The target is an acylphosphatase from unclassified Candidatus Micrarchaeota.

Target sequence: MACKRFVFEGRVQGVCFREKAARVARELGVKGWVRNLSGGGVECVVEGDAGEFLERVKNLSFPVRVDRVTQQDCAPERFDGFKVRASK

Starting minibinder sequence: SRKERKLAKLAKKLAKVVAKEEPDDNLQDLTQGLQQAVTKREYTYFLRELGKRVKSKRAARIIREMARVVA

Here is the predicted structure of the unmutated complex.
């Protein structure tokens, strides 16, 4: 199963984005993790339905505002569910 | 403005109280969001969400005071 890495920019820190992303992941049955980045973005690695995950988190309601997303393929990892990881 | 300065002071105080008394990533995220709030809508959102989750009586008092200032 393919693995995608996303970096979200915008109003994505201080808005419970990580909690909301984890909820979306559980609802979709996707595995991976999410963390804050020191530069103000949020990083996710997702195994499973990455397209639906992206659609859902891009459209999270106020106060989340996703202005930019970058994505790339990532090396396979072993995931145990979907986790919130320590900030980098 | 006097209102803006009061809200900023209280938001900073709340973040410190929450970090000390109930460390939690989601609470930290909400207090960070509150410190960045500008509009009444933003203040209302963050104060409501924090009010649902905090257990500290001191944090709850600060939230209620901020709600009165925002009102």
């Amino acid at each position: 199963m393919a693995c995608k890495r996303f970096v979200f920019e915008g109003r994505v820190q201080g808005v419970c984005f990580r909690e909301k992303a984890a909820r979306v992941a559980r609802e979709l049955g996707v595995k991976g993790w999410v963390r804050n980045l020191s530069g103000g973005g949020v990083e996710c690695v997702v195994e499973g339905d990455a397209g639906e995950f992206l659609e859902r988190v891009k459209n999270l309601s106020f106060p989340v505002r996703v202005d930019r997303v970058t994505q790339q393929d990532c090396a396979p990892e072993r995931f145990d569910g979907f986790k919130v990881r320590a900030s980098k | 403005s006097r209102k803006e300065r009061k809200l900023a002071k209280l938001a900073k105080k709340l973040a410190k109280v929450v970090a000390k008394e109930e460390p939690d990533d989601n609470l930290q995220d909400l207090t960070q969001g509150l410190q960045q709030a500008v509009t009444k809508r933003e203040y209302t959102y963050f104060l409501r969400e924090l009010g649902k989750r905090v257990k500290s009586k001191r944090a709850a008092r600060i939230i209620r005071e901020m709600a009165r200032v925002v009102a």

All structures and outcomes below are computed predictions, with no laboratory measurement behind them.

## Step 1: Q36R

Carrying Q36R, the binder is predicted to bind the target more readily. Gln36, in binder helix 2, only grazes target Arg11 and Gln13. The arginine is similarly peripheral, brushing target Gln13 and Gly14, and binder Gln32 loses its contact with Gly14. These contacts do not explain the gain. The variant becomes the parent sequence, the best design so far and the basis for further changes.

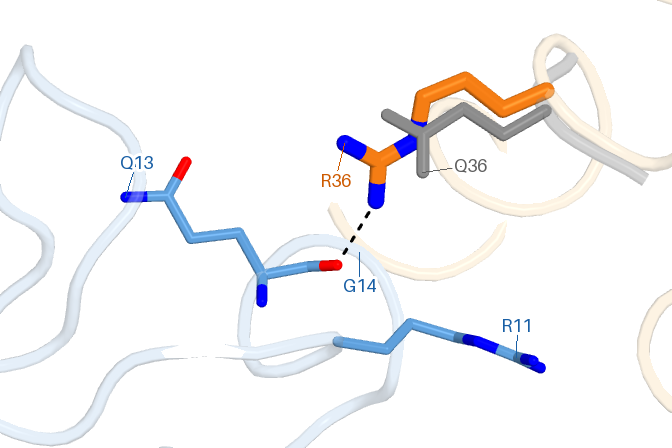
Q36R beside target Arg11, Gln13 and Gly14, with the old side chain gray, the new one orange and target residues blue. Only one of the repeated predictions is pictured each time, with dashes for its possible hydrogen bonds; the discussion ignores those that don't recur across predictions.

## Step 2: L30Y and E42G

Together, L30Y and E42G greatly weaken the predicted interaction. In the parent sequence, Leu30 of helix 2 rests against target Cys16, while Glu42 of helix 3 forms a salt bridge with target Arg11 and touches target Phe62. The variant cannot be placed reliably on the target. Tyrosine may crowd the target loop and glycine may loosen helix 3, but their effects cannot be separated. Neither is kept.

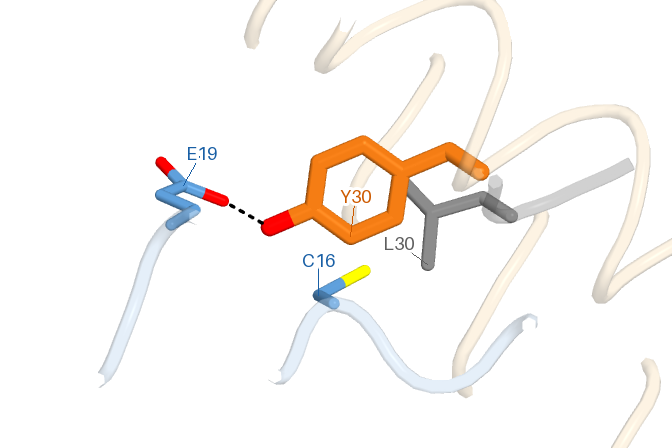
L30Y beside target Cys16 and Glu19.

## Step 3: E42L and Y45T

The E42L and Y45T pair compromises predicted affinity. In binder helix 3, Leu42 lies against target Arg11 and Phe62 but cannot form the salt bridge. Thr45 retains the tyrosine's contacts with target Phe62 and Pro63 while losing its hydrogen bond to target Lys20. Binder Asn26 gains a contact with target Cys16. Losing two polar interactions may contribute, although neither change can be blamed alone. The parent sequence stands.

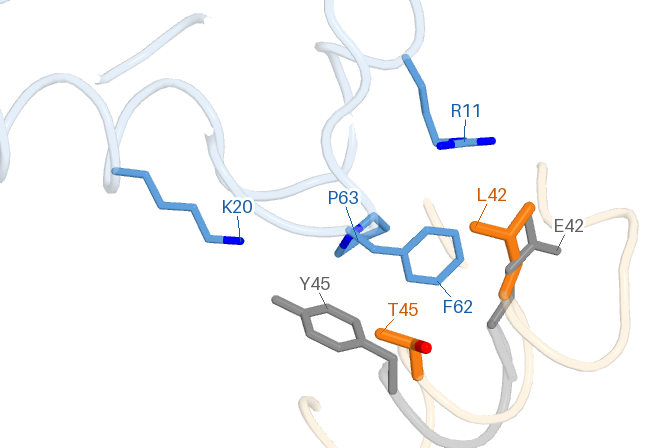
E42L and Y45T with target Arg11, Lys20, Phe62 and Pro63.

## Step 4: D29F

The D29F variant is expected to bind the target far worse. Asp29, in binder helix 2, hydrogen-bonds to the backbone of target Gly14, Val15 and Cys16, nestles against Gly14 and Cys16, and forms a salt bridge with target Arg18. A carboxylate suits a loop offering backbone amides beside a positive charge. Phenylalanine can supply none of this polar chemistry, which probably explains why no reliable complex emerges. Asp29 stays.

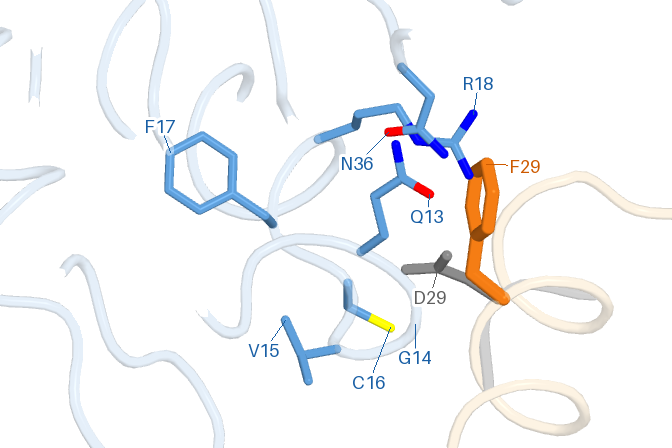
The D29F variant laid onto the parent's pose, with target Gln13 through Arg18 and Asn36.

## Step 5: E42L and F46L

Per the model, combining E42L with F46L probably enhances recognition of the target. Binder Leu42 again trades the salt bridge for packing against target Arg11 and Phe62. One turn along helix 3, Phe46 contacts target Val15 and Pro63, whereas the smaller Leu46 only skims target Gly14. Binder Arg36 gains a hydrogen bond to target Gln13. Binder Asp29 loses its packing against target Cys16, and binder Tyr45 its hydrogen bond to target Lys20.

The leucines may let helix 3 settle more comfortably against this largely nonpolar patch, but this comparison credits neither individually. Both enter the parent sequence.

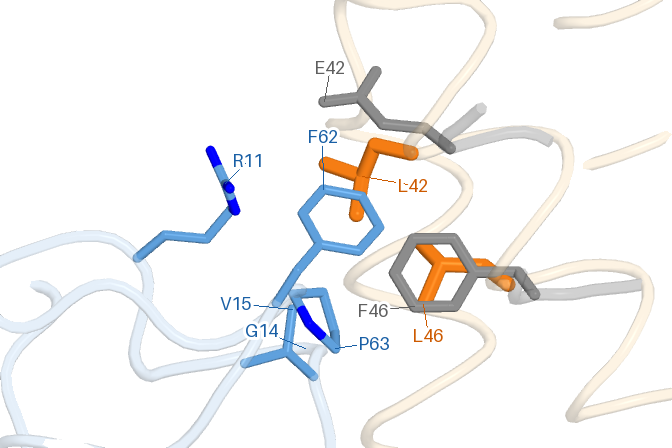
E42L and F46L with target Arg11, Gly14, Val15, Phe62 and Pro63.

## Step 6: D29Q

With the parent sequence as the baseline, D29Q sharply lowers predicted affinity. Binder Gln29 hydrogen-bonds to target Asn36, giving up the aspartate's bonds to the loop backbone and its salt bridge with target Arg18. Binder Asp25 now pairs with Arg18, and binder Arg36 loses its bond to target Gln13. The new contacts apparently cannot replace a short, charged side chain seated in the loop. The change is dropped.

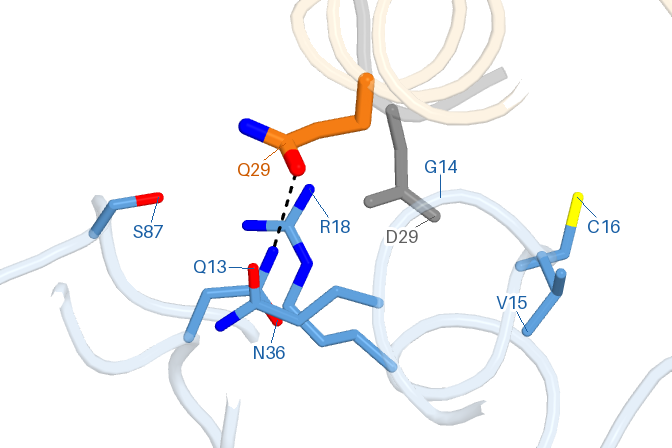
D29Q with target Gln13 through Cys16, Arg18 and Asn36.

## Step 7: L30F

With L30F, the binder is predicted to bind much less readily. Binder Leu30 touches target Cys16, and the phenylalanine reaches target Val15 as well, while the hydrogen bond from binder Arg36 to target Gln13 disappears. Added contact need not mean a better fit: a rigid ring next to binder Asp29 may disturb how helix 2 meets the loop. Leu30 is retained.

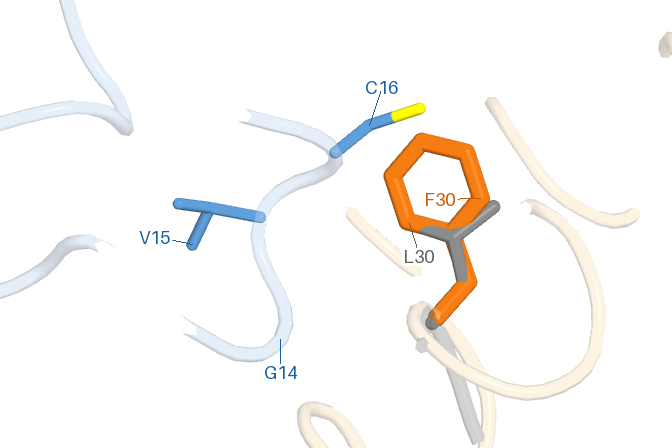
L30F beside target Gly14, Val15 and Cys16.

## Step 8: G33E

The G33E change severely weakens the modelled interaction. Gly33, in binder helix 2, lies just within reach of target Gly14, and the glutamate variant has no dependable bound arrangement. Glycine's lack of a side chain probably allows the helix to approach the loop closely, although the added charge could also matter. The parent sequence is unchanged.

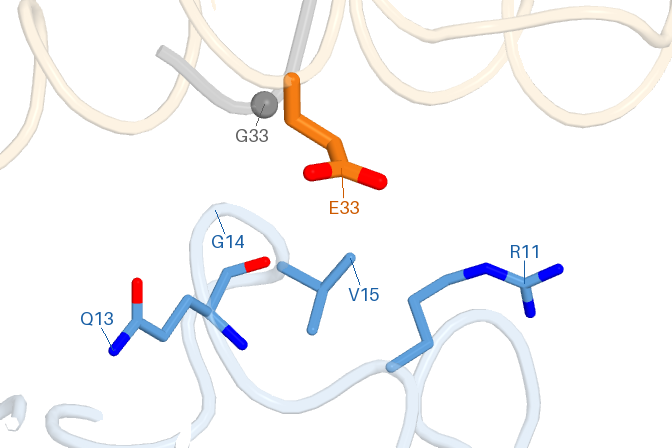
G33E with target Arg11, Gln13, Gly14 and Val15.

## Step 9: L30M

The L30M change compromises computed affinity. Methionine preserves the leucine's contact with target Cys16, and binder Asp25 gains a salt bridge to target Arg18. However, binder Asn26 and Arg36 lose their hydrogen bonds to target Glu19 and Gln13, respectively. Branched leucine may position the helix better than the longer, more flexible methionine, and it stays.

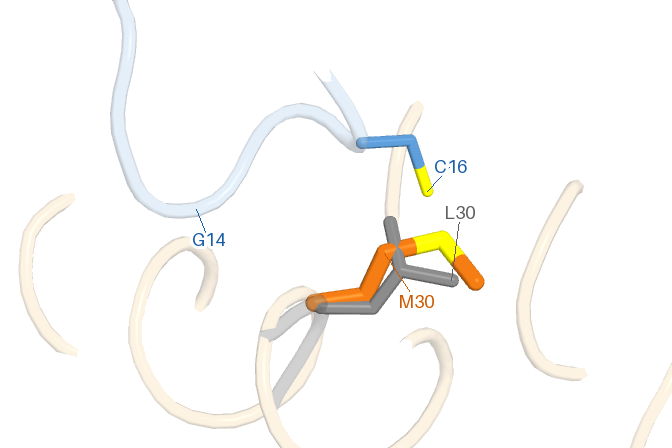
L30M beside target Gly14 and Cys16.

## Step 10: G33L

The G33L variant is predicted to bind far worse. Binder Gly33 sits lightly against target Gly14, and with leucine in its place the complex cannot be modelled with confidence. Since a nonpolar side chain fares as poorly as a charged one, lack of room is the likelier explanation for both. Glycine is kept.

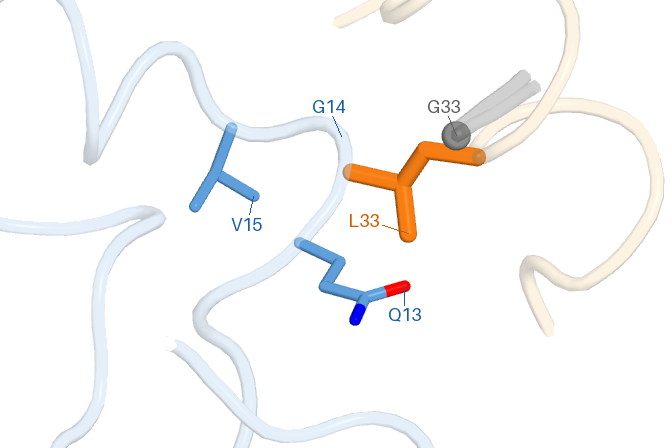
G33L beside target Gln13, Gly14 and Val15.

## Step 11: D29Y and Y45S

According to the model, D29Y with Y45S probably impairs recognition severely. No trustworthy pose is obtained. Tyrosine at binder position 29 removes the carboxylate that engages the target loop and Arg18, while serine at position 45 offers less surface to target Phe62 and Pro63. Earlier results make the loss of Asp29 a plausible cause, but Y45S is not tested alone. Both are discarded.

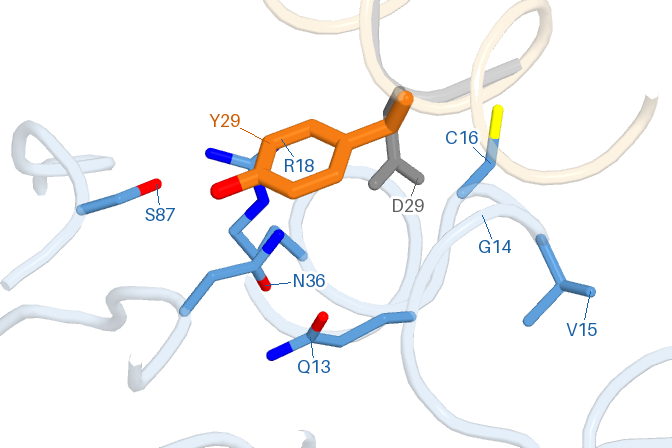
D29Y, with the variant laid onto the parent's pose, beside target Gln13 through Cys16, Arg18 and Asn36.

## Step 12: N26D

Relative to the parent sequence, N26D lowers predicted affinity. Asn26, in binder helix 2, touches target Glu19 and hydrogen-bonds to it. Aspartate contacts target Cys16 and Glu19, but lacks the amide donor and brings a negative charge close to the glutamate. The lost bond and the repulsion probably account for the decline, and Asn26 remains.

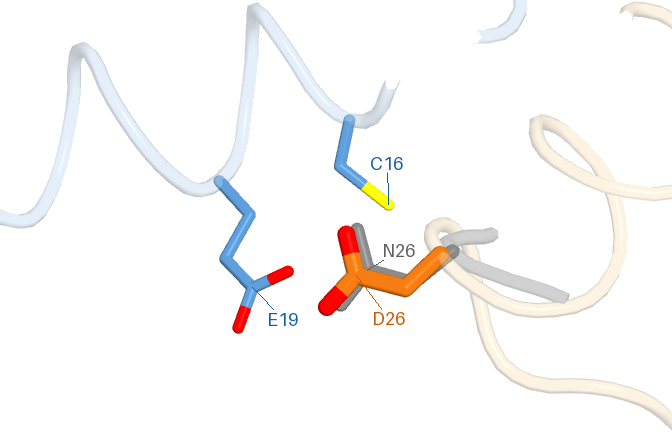
N26D beside target Cys16 and Glu19.

## Step 13: Y45T

Bearing Y45T, the binder is expected to bind more readily. Threonine, like the tyrosine it replaces in helix 3, rests on target Phe62 and Pro63, while binder Arg36 loses its hydrogen bond to target Gln13. The contacts offer no clear reason for the improvement. Y45T joins the parent sequence.

This design differs from the unfavorable variant of step 3 only in having Leu46 instead of Phe46, so leucine is the preferred residue there alongside Leu42 and Thr45. Context may also alter the cost of replacing Tyr45, whose hydrogen bond to target Lys20 is already absent after step 5.

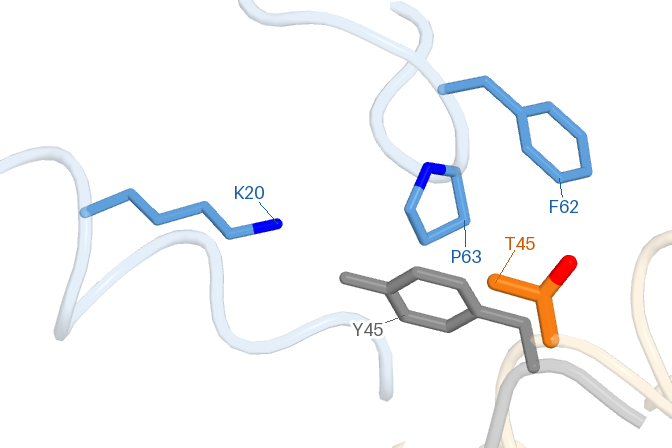
Y45T with target Lys20, Phe62 and Pro63.

## Step 14: D29N

The effect of D29N is to weaken the predicted interaction greatly, leaving no reliable placement for the binder. Asparagine is about the size of aspartate, but it cannot form a salt bridge with target Arg18, and it swaps an oxygen able to accept backbone hydrogen bonds for a donor group. This suggests that the site needs the carboxylate itself. Asp29 is retained.

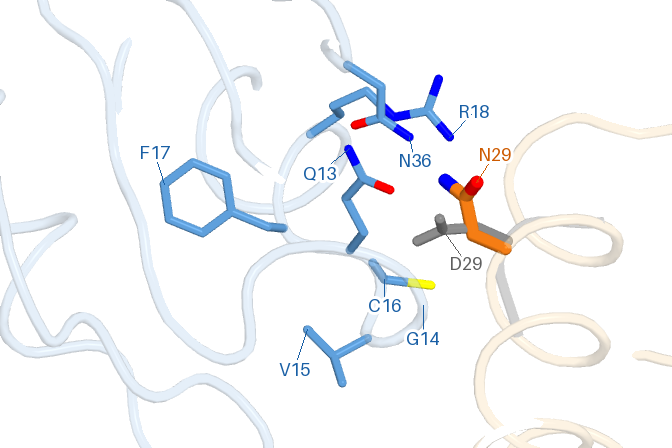
The D29N variant laid onto the parent's pose, with target Gln13 through Arg18 and Asn36.

## Step 15: R41H

The R41H change leaves predicted affinity about the same. In binder helix 3, histidine leans on target Phe62 as arginine does, and binder Leu46 gains a contact with target Pro63. Either flat side-chain group seems able to cover the aromatic ring, so arginine's charge appears dispensable. With no clear gain, the parent sequence keeps Arg41.

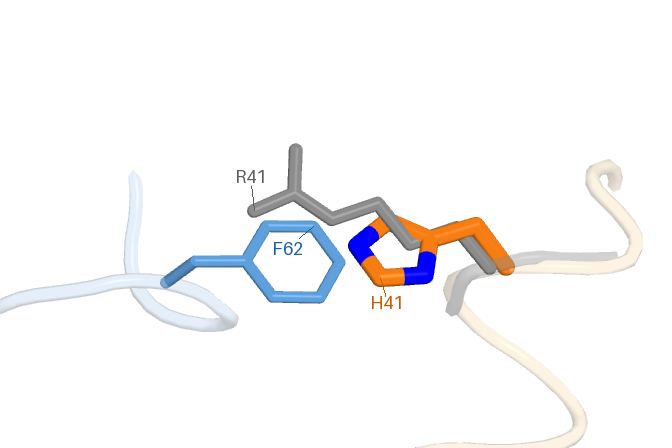
R41H beside target Phe62.

## Step 16: L46R

The L46R variant is computed to bind much worse. In the current parent sequence, Leu46 sits against target Val15. Arginine exchanges that contact for a hydrogen bond to the backbone of target Gly14, and binder Asp29 gains one to target Asn36. These bonds probably do not repay the cost of placing a long, charged side chain at a nonpolar spot. The change is not kept.

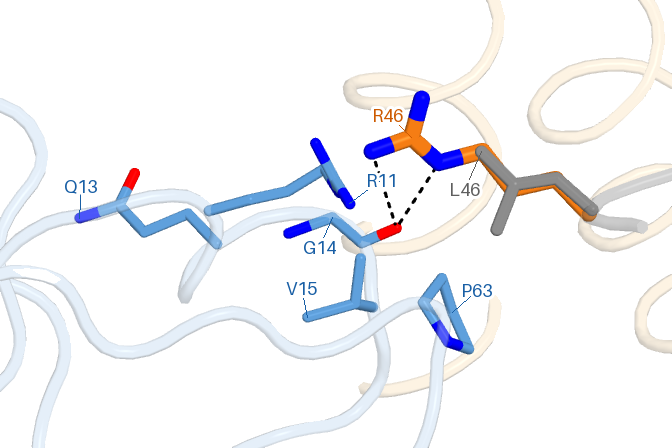
L46R with target Arg11, Gln13, Gly14, Val15 and Pro63.

## Step 17: L46Y

In the model, L46Y probably impairs recognition to a large degree. The tyrosine touches target Gly14 and hydrogen-bonds to its backbone, but the leucine's contact with target Val15 is lost, as is the bond from binder Asn26 to target Glu19. As with arginine, a larger side chain with a polar tip appears to fit poorly. Leu46 stays.

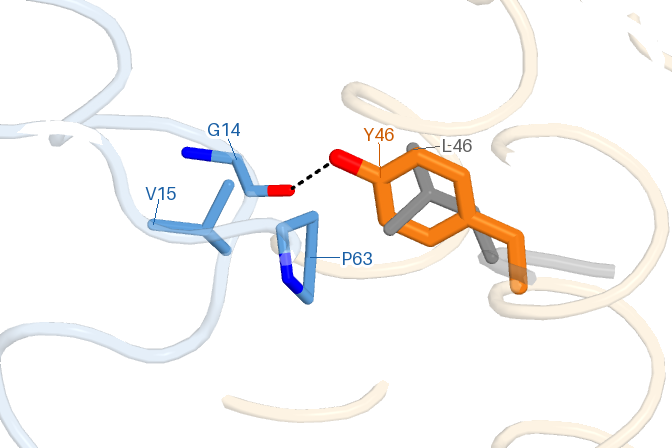
L46Y beside target Gly14, Val15 and Pro63.

## Final design and target preferences

The best design is that of step 13, carrying Q36R, E42L, Y45T and F46L. It is predicted to bind far better than the starting sequence, and its interface is modelled with confidence.

Final sequence: SRKERKLAKLAKKLAKVVAKEEPDDNLQDLTQGLQRAVTKRLYTTLLRELGKRVKSKRAARIIREMARVVA

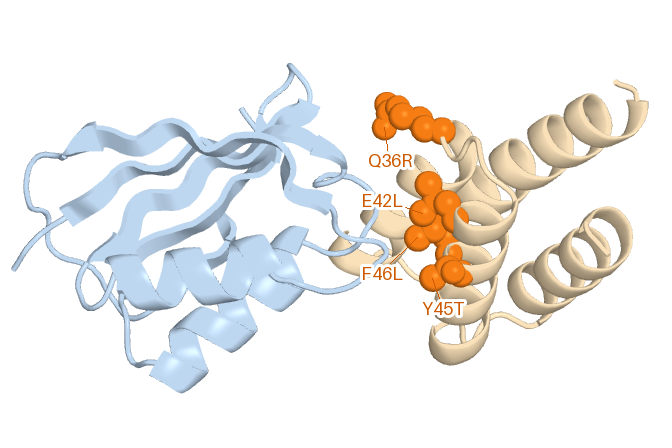
The whole final complex, with the target pale blue, the binder pale orange and side chains that differ from the start as orange spheres.

On binder helix 2, the predictions favor an aspartate at position 29, engaging the backbone of target Gly14 to Cys16 and the charge of target Arg18. Around it, they favor Asn26 as a hydrogen-bond donor to target Glu19, Leu30 against target Cys16, and glycine at position 33, where space seems tight. Arginine is preferred to glutamine at position 36, without a lasting contact to explain why.

On helix 3, they favor a combination of compact side chains: Leu42 against target Arg11 and Phe62, Thr45 against target Phe62 and Pro63, and Leu46 against target Val15. Position 41 accepts arginine or histidine. Binder Arg53 keeps a salt bridge to target Glu19, though its importance is untested.

The predictions disfavor replacing binder Asp29, even with an amide, and likewise a negative charge at position 26, an aromatic ring or methionine at 30, bulk at 33, and large polar side chains at 46.